# A nanobody against ribosomal-protein-alanine N-acetyltransferase

We start with a nanobody of 121 residues, lying across helices, strands and loops of ribosomal-protein-alanine N-acetyltransferase from Longimicrobium. Every structure and outcome here comes from a model's prediction, not from an experiment.

Target: MLTPMRLTTPRLIVRLAEADDVSEIVRFFSDNREHLAESRPRMGAEFFTAGFWAAQVRANLAEFRDGRSVRLFFFDAARPERVVGNANFTQIFRSPAYCCVLGYGLDREYEGRGVMREALEAALGYMFTEQNMHRIEANYIPRNERSGRLLRRLGFVVEGFARDYLLLNGKWEDHVRTSLTNPAWREY

Starting design: QVQLQESGGGLEQPGGSLRLSCATSGVILKFYATGWYRQAPGKQRELVATFPSSDSIKYADFVEGRFTISRDNAKNTVYLQMNGLRPEDTAVYYCHARSLFKLEGRPRQYWGQGTQVTVSS

A model of the two together, with the target as the first chain:
Amino acid sequence: MLTPMRLTTPRLIVRLAEADDVSEIVRFFSDNREHLAESRPRMGAEFFTAGFWAAQVRANLAEFRDGRSVRLFFFDAARPERVVGNANFTQIFRSPAYCCVLGYGLDREYEGRGVMREALEAALGYMFTEQNMHRIEANYIPRNERSGRLLRRLGFVVEGFARDYLLLNGKWEDHVRTSLTNPAWREY
Amino acid sequence: QVQLQESGGGLEQPGGSLRLSCATSGVILKFYATGWYRQAPGKQRELVATFPSSDSIKYADFVEGRFTISRDNAKNTVYLQMNGLRPEDTAVYYCHARSLFKLEGRPRQYWGQGTQVTVSS
Repeated sequence: MLTPMRLTTPRLIVRLAEADDVSEIVRFFSDNREHLAESRPRMGAEFFTAGFWAAQVRANLAEFRDGRSVRLFFFDAARPERVVGNANFTQIFRSPAYCCVLGYGLDREYEGRGVMREALEAALGYMFTEQNMHRIEANYIPRNERSGRLLRRLGFVVEGFARDYLLLNGKWEDHVRTSLTNPAWREY
Repeated sequence: QVQLQESGGGLEQPGGSLRLSCATSGVILKFYATGWYRQAPGKQRELVATFPSSDSIKYADFVEGRFTISRDNAKNTVYLQMNGLRPEDTAVYYCHARSLFKLEGRPRQYWGQGTQVTVSS
């Protein structure tokens, strides 16, 4: 099997990317470069190349097999070649923490229609059930009220405030720290 | 390993009320389609009430406004408030959860062991 797993929802296919997806990934990030820039580290020119993403796709698959990350892309179910967003679960720690960190982004044209909520409900369900996570952390820049509302609707709880948490778009940005825990978590 | 455990069944009179509870572990309810099915002896299992997604509720036609499904996400528990009970409501009531996603083309599904509801005739 070339793809280690595939999730489907009414509007989306959610999976790791493969070699055939590289050109569409480059298109997605290029078209949304300015839209996503406020919440992402500055990216060098290589980030927007096919060569970079061909290597990154292979690395993402290797990391998934090793249990070190789950880096997902969302595809429009009606146009399954089209990337509409992504979600990365990184900094995965197993026993005794069973935790990870979530970051995500969505195509500007898909905002305001519940697409990210649908994607994250599936991805979070997968991470808690199939990857046996107890705790998932997600942090957002305070002025990003849309992310704050989304995380609250998904059940994330504010835990604190991280000063100068990340260097984003040339500026150190504060973040609201949130987490979601699985109260039904059980040791296998 | 996902566990669903029902409680709150029992014997009741026509017109009476019962509240069923389903405690869940191993899943976070808001990320699953969750609800209640029932099965009377010799009959097929049938839907009673469900949250088919995080924002919606669906009831079977025979409920006729008598039952209310609810959930407490903090306690990871689904409830069925049953009012106006009738003898035909006698059945084993099962809690059910189904993932909102399909993994490799198939949803994850889980059933409880069931709780008996008996309404005297």

Numbering runs sequentially along each chain, without an antibody scheme. The binder's CDR1 rests on the target's helix around Gly125 and reaches the loop around Ala184. CDR2 meets target Arg117 and Glu121, while CDR3 runs alongside target residues 6 to 8. Each design modifies the baseline, our best so far, and substitutions always refer to the binder.

## Arg98Gly and Glu104Gly

In CDR3, Arg98 has no lasting target contact, while Glu104 hydrogen-bonds to the backbone of target Arg6. Predicted affinity following both substitutions turns out lower. No reliable pose emerges. The glycines may loosen the loop, though we cannot separate their effects.

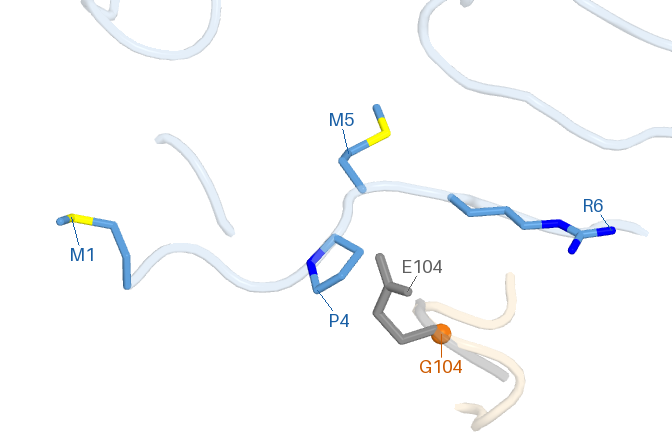
Glu104Gly near target Pro4, Met5 and Arg6, with the old side chain gray, the new one orange and the target blue. Each close-up shows one of several predicted models, with close polar atoms joined by dashes; the text follows the consensus of the predictions, so the two can differ.

## Leu103Phe

Leu103, in CDR3, sits against target Leu7 and Glu130. After Leu103Phe, the modelled affinity is lower. The binder's placement becomes uncertain, perhaps because a rigid ring fits poorly here.

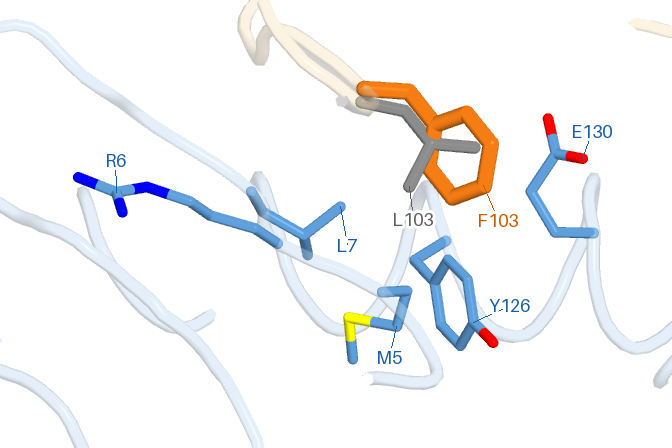
Leu103Phe with target Leu7, Tyr126 and Glu130.

## Lys30Asp

Lys30, in CDR1, lies near the target's like-charged Arg117, hydrogen-bonds to the Arg153 backbone and touches Leu154. The variant's affinity is estimated to be far below the baseline's. We get no dependable pose. Aspartate removes the like charge, but probably lacks the reach and hydrogen-bond donor that suit this spot.

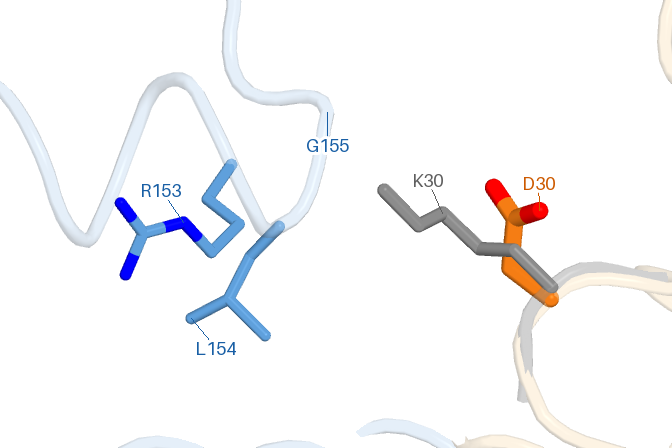
Lys30Asp with target Arg153, Leu154 and Gly155.

## Tyr32Asn and Phe101Glu

CDR1's Tyr32 hydrogen-bonds to target Thr129, and CDR3's Phe101 nestles among target Leu7, Ala122, Gly125 and Tyr126. Computed affinity following these substitutions turns out much lower. The model cannot settle on a pose. A charge in that largely nonpolar patch is a plausible cause, although Tyr32Asn may contribute.

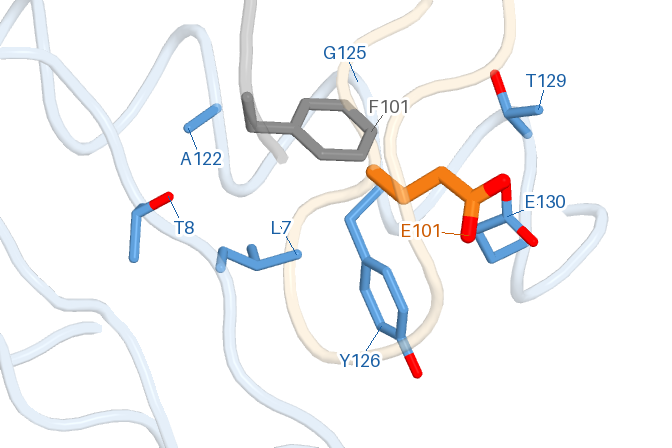
Phe101Glu, laid onto the earlier design's pose, with target Leu7, Ala122, Gly125 and Tyr126.

## Leu103Ser

We return to Leu103 and its contacts with target Leu7 and Glu130. After Leu103Ser, the predicted affinity is far lower. The pose is unresolved. Small, polar serine presumably cannot replace leucine's packing, so both size and shape seem to matter.

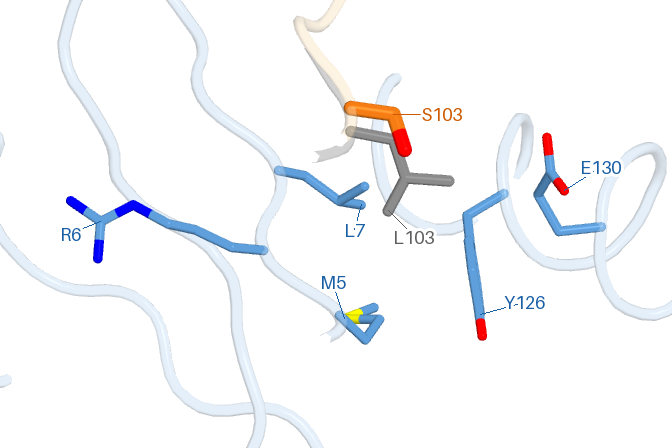
Leu103Ser with target Leu7, Tyr126 and Glu130.

## Gly26Ser and Leu103Phe

CDR1's Gly26 shares a backbone hydrogen bond with target Ala184, and Leu103 leans on target Leu7 and Glu130. This variant's affinity is estimated to be below the baseline's. No trustworthy pose appears. Leu103Phe does similarly alone, so we learn little about the serine.

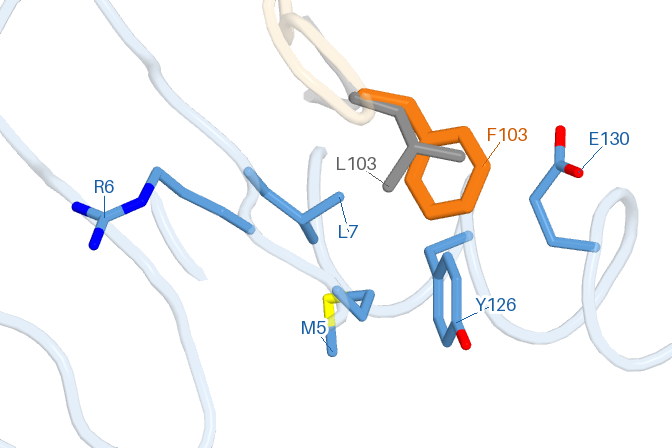
Leu103Phe with target Met5, Leu7 and Glu130.

## Lys30Arg and Phe101Tyr

Lys30 contacts target Arg153 and Leu154, while Phe101 occupies the patch between target Leu7 and the helix. Modelled affinity following both substitutions turns out higher, giving us a new baseline.

Arg30 keeps those contacts, adds target Gly155 and no longer crowds Arg117. Tyr101 preserves the ring's packing and gains a hydrogen bond to target Glu130, as its hydroxyl allows. Binder Leu103 also picks up target Met5. Either substitution, or both, could explain the gain.

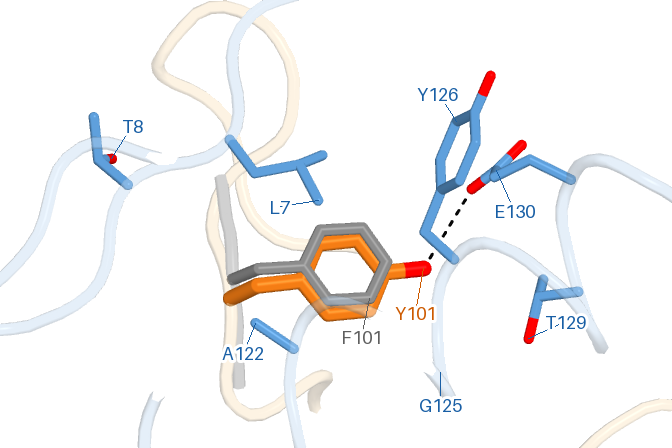
Phe101Tyr with target Leu7, Gly125, Tyr126 and Glu130.

## Lys102Glu and Glu104Asp

These CDR3 residues pair their backbones with target Thr8 and Arg6, respectively. After both substitutions, the expected affinity is about the same, and the baseline stands. Both pairings survive, likely because they need no particular side chain. Asp104 touches target Met5, while Tyr101 loses its bond to target Glu130.

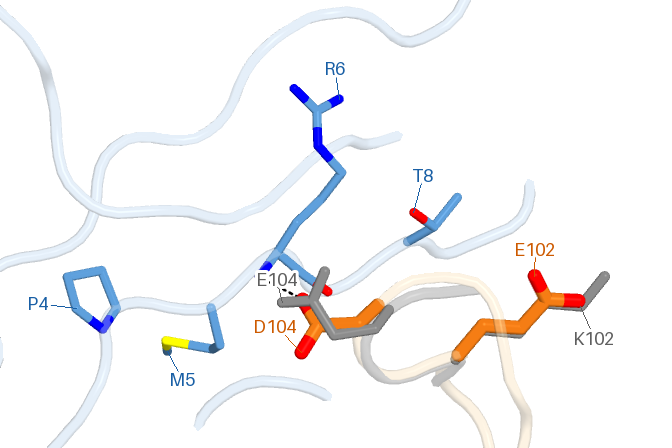
Glu104Asp and Lys102Glu with target Met5, Arg6 and Thr8.

## Asp55Glu

Asp55, in CDR2, forms a salt bridge with target Arg117. The variant's affinity is estimated to be close to the baseline's, so we keep aspartate. Glutamate makes the same bridge, suggesting that either length of acid can reach the flexible arginine.

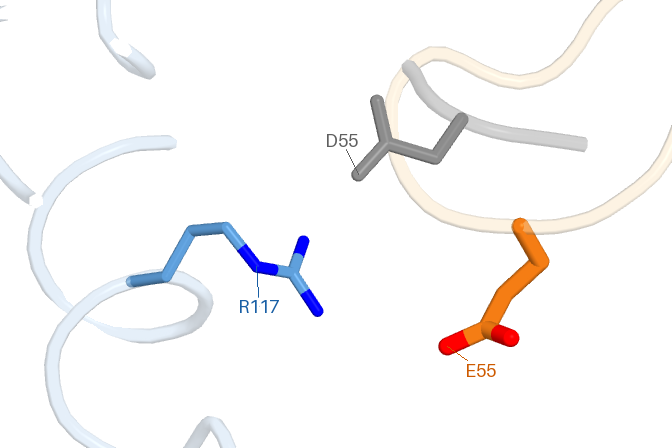
Asp55Glu with target Arg117, the old binder laid onto the new pose.

## Tyr101Leu

Tyr101 covers target Leu7, Ala122, Gly125 and Tyr126 and bonds to Glu130. Predicted affinity following Tyr101Leu turns out much lower. No convincing pose remains. Phenylalanine holds a pose without any hydroxyl, so the missing flat ring is the likelier problem.

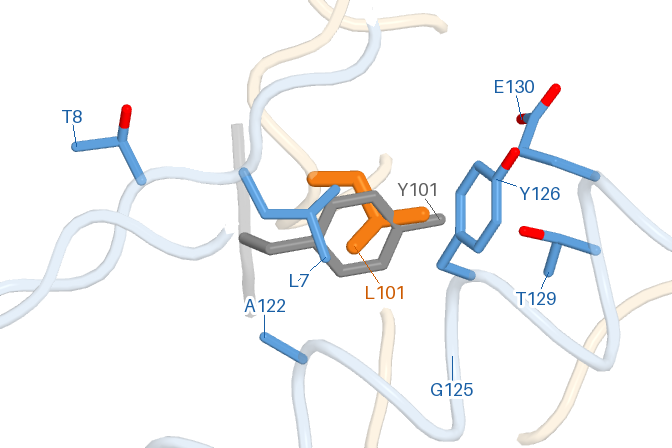
Tyr101Leu with target Leu7, Ala122, Gly125 and Tyr126.

## Glu104His

Glu104 holds the backbone of target Arg6. After Glu104His, the computed affinity is essentially the same, and the baseline stays. Histidine keeps the backbone pairing, loses the other hydrogen bond and touches target Met5. A negative charge appears unnecessary here.

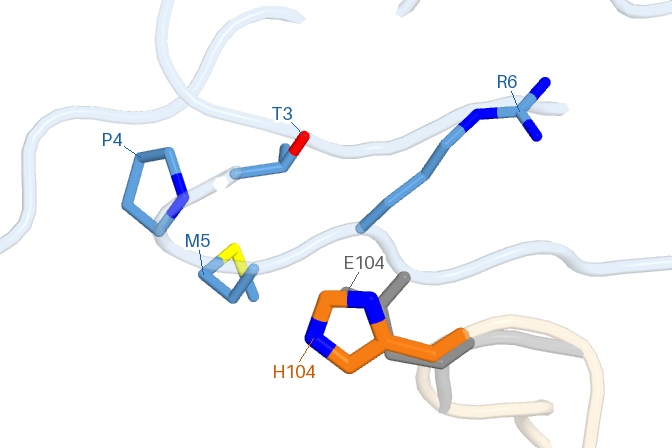
Glu104His with target Pro4, Met5 and Arg6.

## Asp55Tyr and Tyr101Asn

Asp55 pairs with target Arg117, and Tyr101 lies against target Leu7 and the helix. The variant's affinity is estimated to be far below the baseline's. Its pose is undetermined. Removing both the acid and the ring probably costs a salt bridge and packing, in shares we cannot assign.

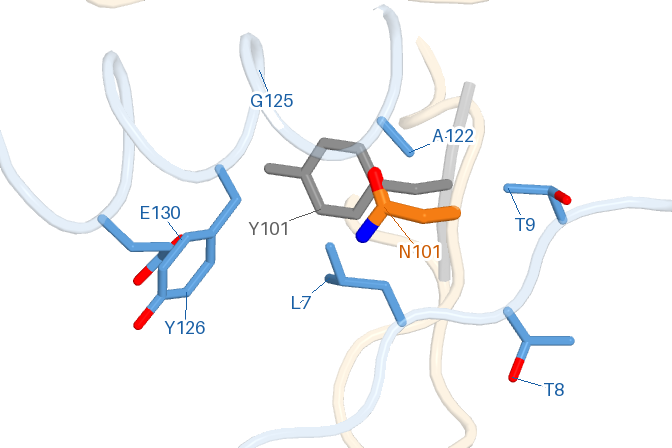
Tyr101Asn with target Leu7, Ala122, Gly125 and Tyr126.

## Ile28Asn and Lys102Glu

CDR1's Ile28 touches target Phe128, Asn182 and Pro183, while Lys102 pairs with the backbone of target Thr8. Predicted affinity following these substitutions turns out higher, and both enter the baseline.

Asn28 hydrogen-bonds to target Asn182, and Glu102 keeps the backbone pairing. Binder Arg30 loses its contacts with target Arg153 and Leu154. An amide may suit this partly polar loop, but neither substitution is tested alone.

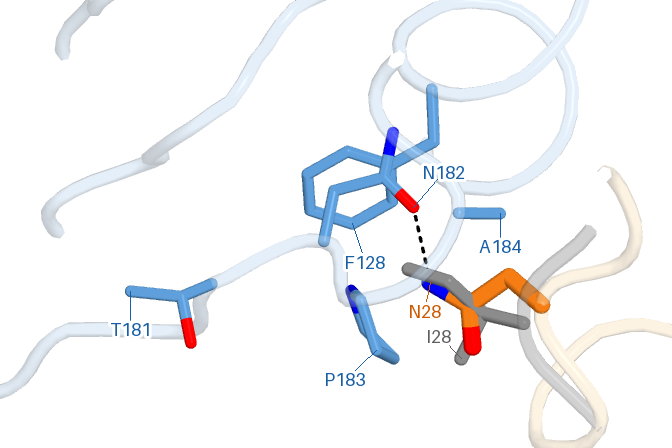
Ile28Asn with target Phe128, Asn182 and Pro183.

## Tyr32Glu

In this baseline, Tyr32 only grazes target Thr129. After Tyr32Glu, the modelled affinity is far lower. Glutamate also just brushes Thr129, so the contacts do not explain the drop. Repulsion from the target's neighbouring Glu130 is one possibility.

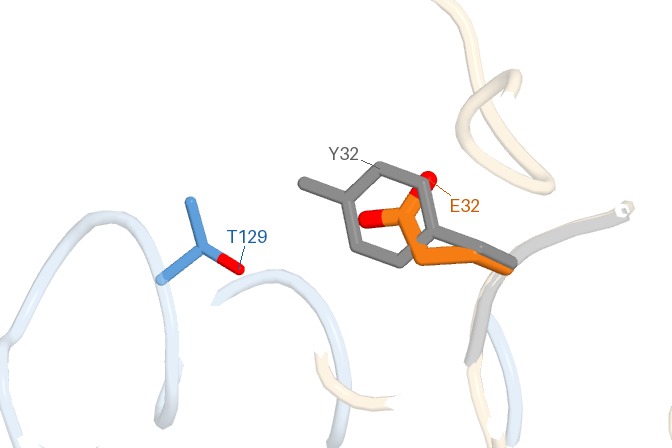
Tyr32Glu with target Thr129.

## Tyr32Ala

Again we begin with Tyr32 and its faint contact with target Thr129. The variant's affinity is estimated to be above the baseline's, so alanine is carried forward.

Ala32 makes no persistent contact. Elsewhere, binder Gln1 and Ser25 gain contacts with target Arg186, and Gly26 regains its backbone bond to target Ala184. Removing bulk without adding charge may let CDR1 settle better.

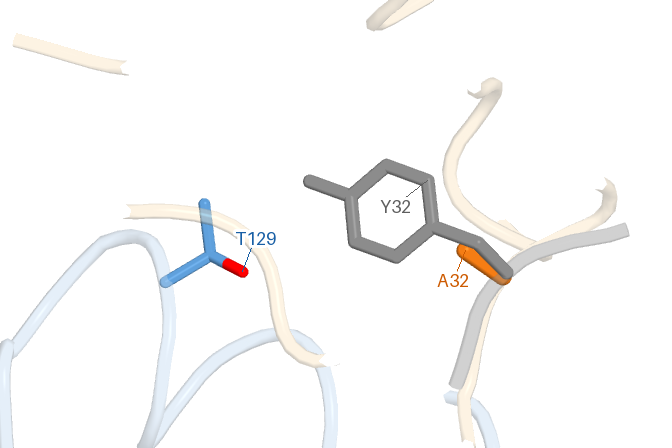
Tyr32Ala with target Thr129.

## Ser99Thr and Glu104Asp

In CDR3, Ser99 has no regular target partner, and Glu104 now packs and hydrogen-bonds with target Met5 and Arg6. Expected affinity following both substitutions turns out about unchanged, and neither is kept. Thr99 stays clear of the target, and Asp104 retains the Arg6 bonds, probably enough to hold the loop, although Leu103 loses touch with target Leu7.

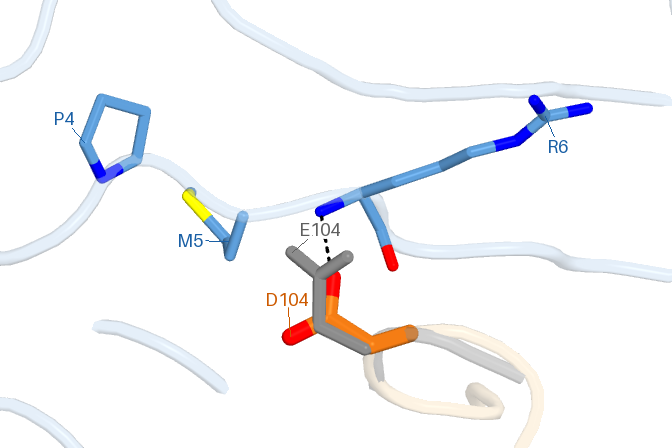
Glu104Asp with target Pro4, Met5 and Arg6.

## Gly26Arg and Phe31Tyr

Gly26 bonds to target Ala184. Phe31, also in CDR1, sits among target Glu121, Leu124, Gly125, Phe128, Leu154 and Leu180. After both substitutions, the predicted affinity is much lower.

Arg26 loses the Ala184 bond and only skims target Thr129 and Arg186. Tyr31 hydrogen-bonds to the Leu154 backbone but stops packing against that residue and Glu121. In the framework, Gln1 lets go of target Arg186, and Asn76 of Ala184. Bulk at 26 or a hydroxyl in a greasy pocket could be responsible.

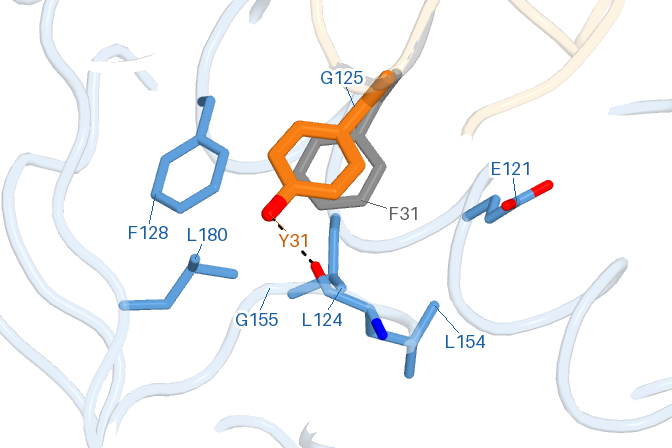
Phe31Tyr with target Leu124, Phe128, Leu154 and Leu180.

## What this target wants

The best design carries Ile28Asn, Lys30Arg, Tyr32Ala, Phe101Tyr and Lys102Glu. Its interface is modelled with confidence, and its predicted affinity is far above the starting design's.

Final design: QVQLQESGGGLEQPGGSLRLSCATSGVNLRFAATGWYRQAPGKQRELVATFPSSDSIKYADFVEGRFTISRDNAKNTVYLQMNGLRPEDTAVYYCHARSLYELEGRPRQYWGQGTQVTVSS

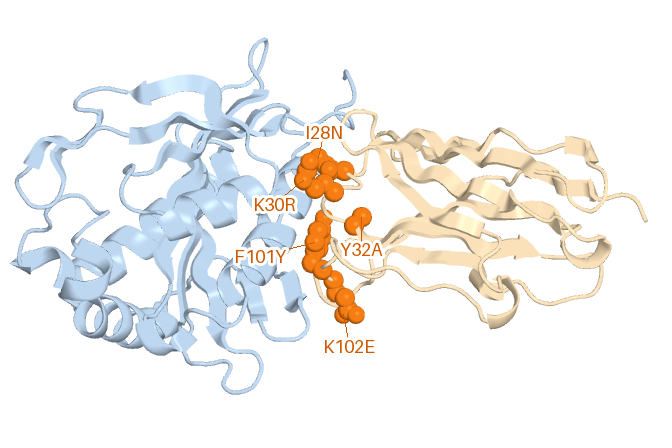
The whole final complex, with the target pale blue, the binder pale orange and side chains that differ from the start as orange spheres.

The predictions favor a nonpolar core: Phe31 beside target Leu124 and Phe128, an aromatic ring at 101 over target Gly125 and Tyr126, and Leu103 against target Leu7. Binder positions 102 and 104 pair with the target's backbone and accept some variety in their side chains.

Around that core, the favored designs have an acid at 55 for target Arg117, a long basic residue at 30, asparagine at 28, glycine at 26 and a small, neutral alanine at 32. The evidence for Asn28, Gly26 and Phe31 comes only from paired substitutions. The predictions argue against acids at 30 or 32, losing the ring at 101, and either a ring or a small polar residue at 103.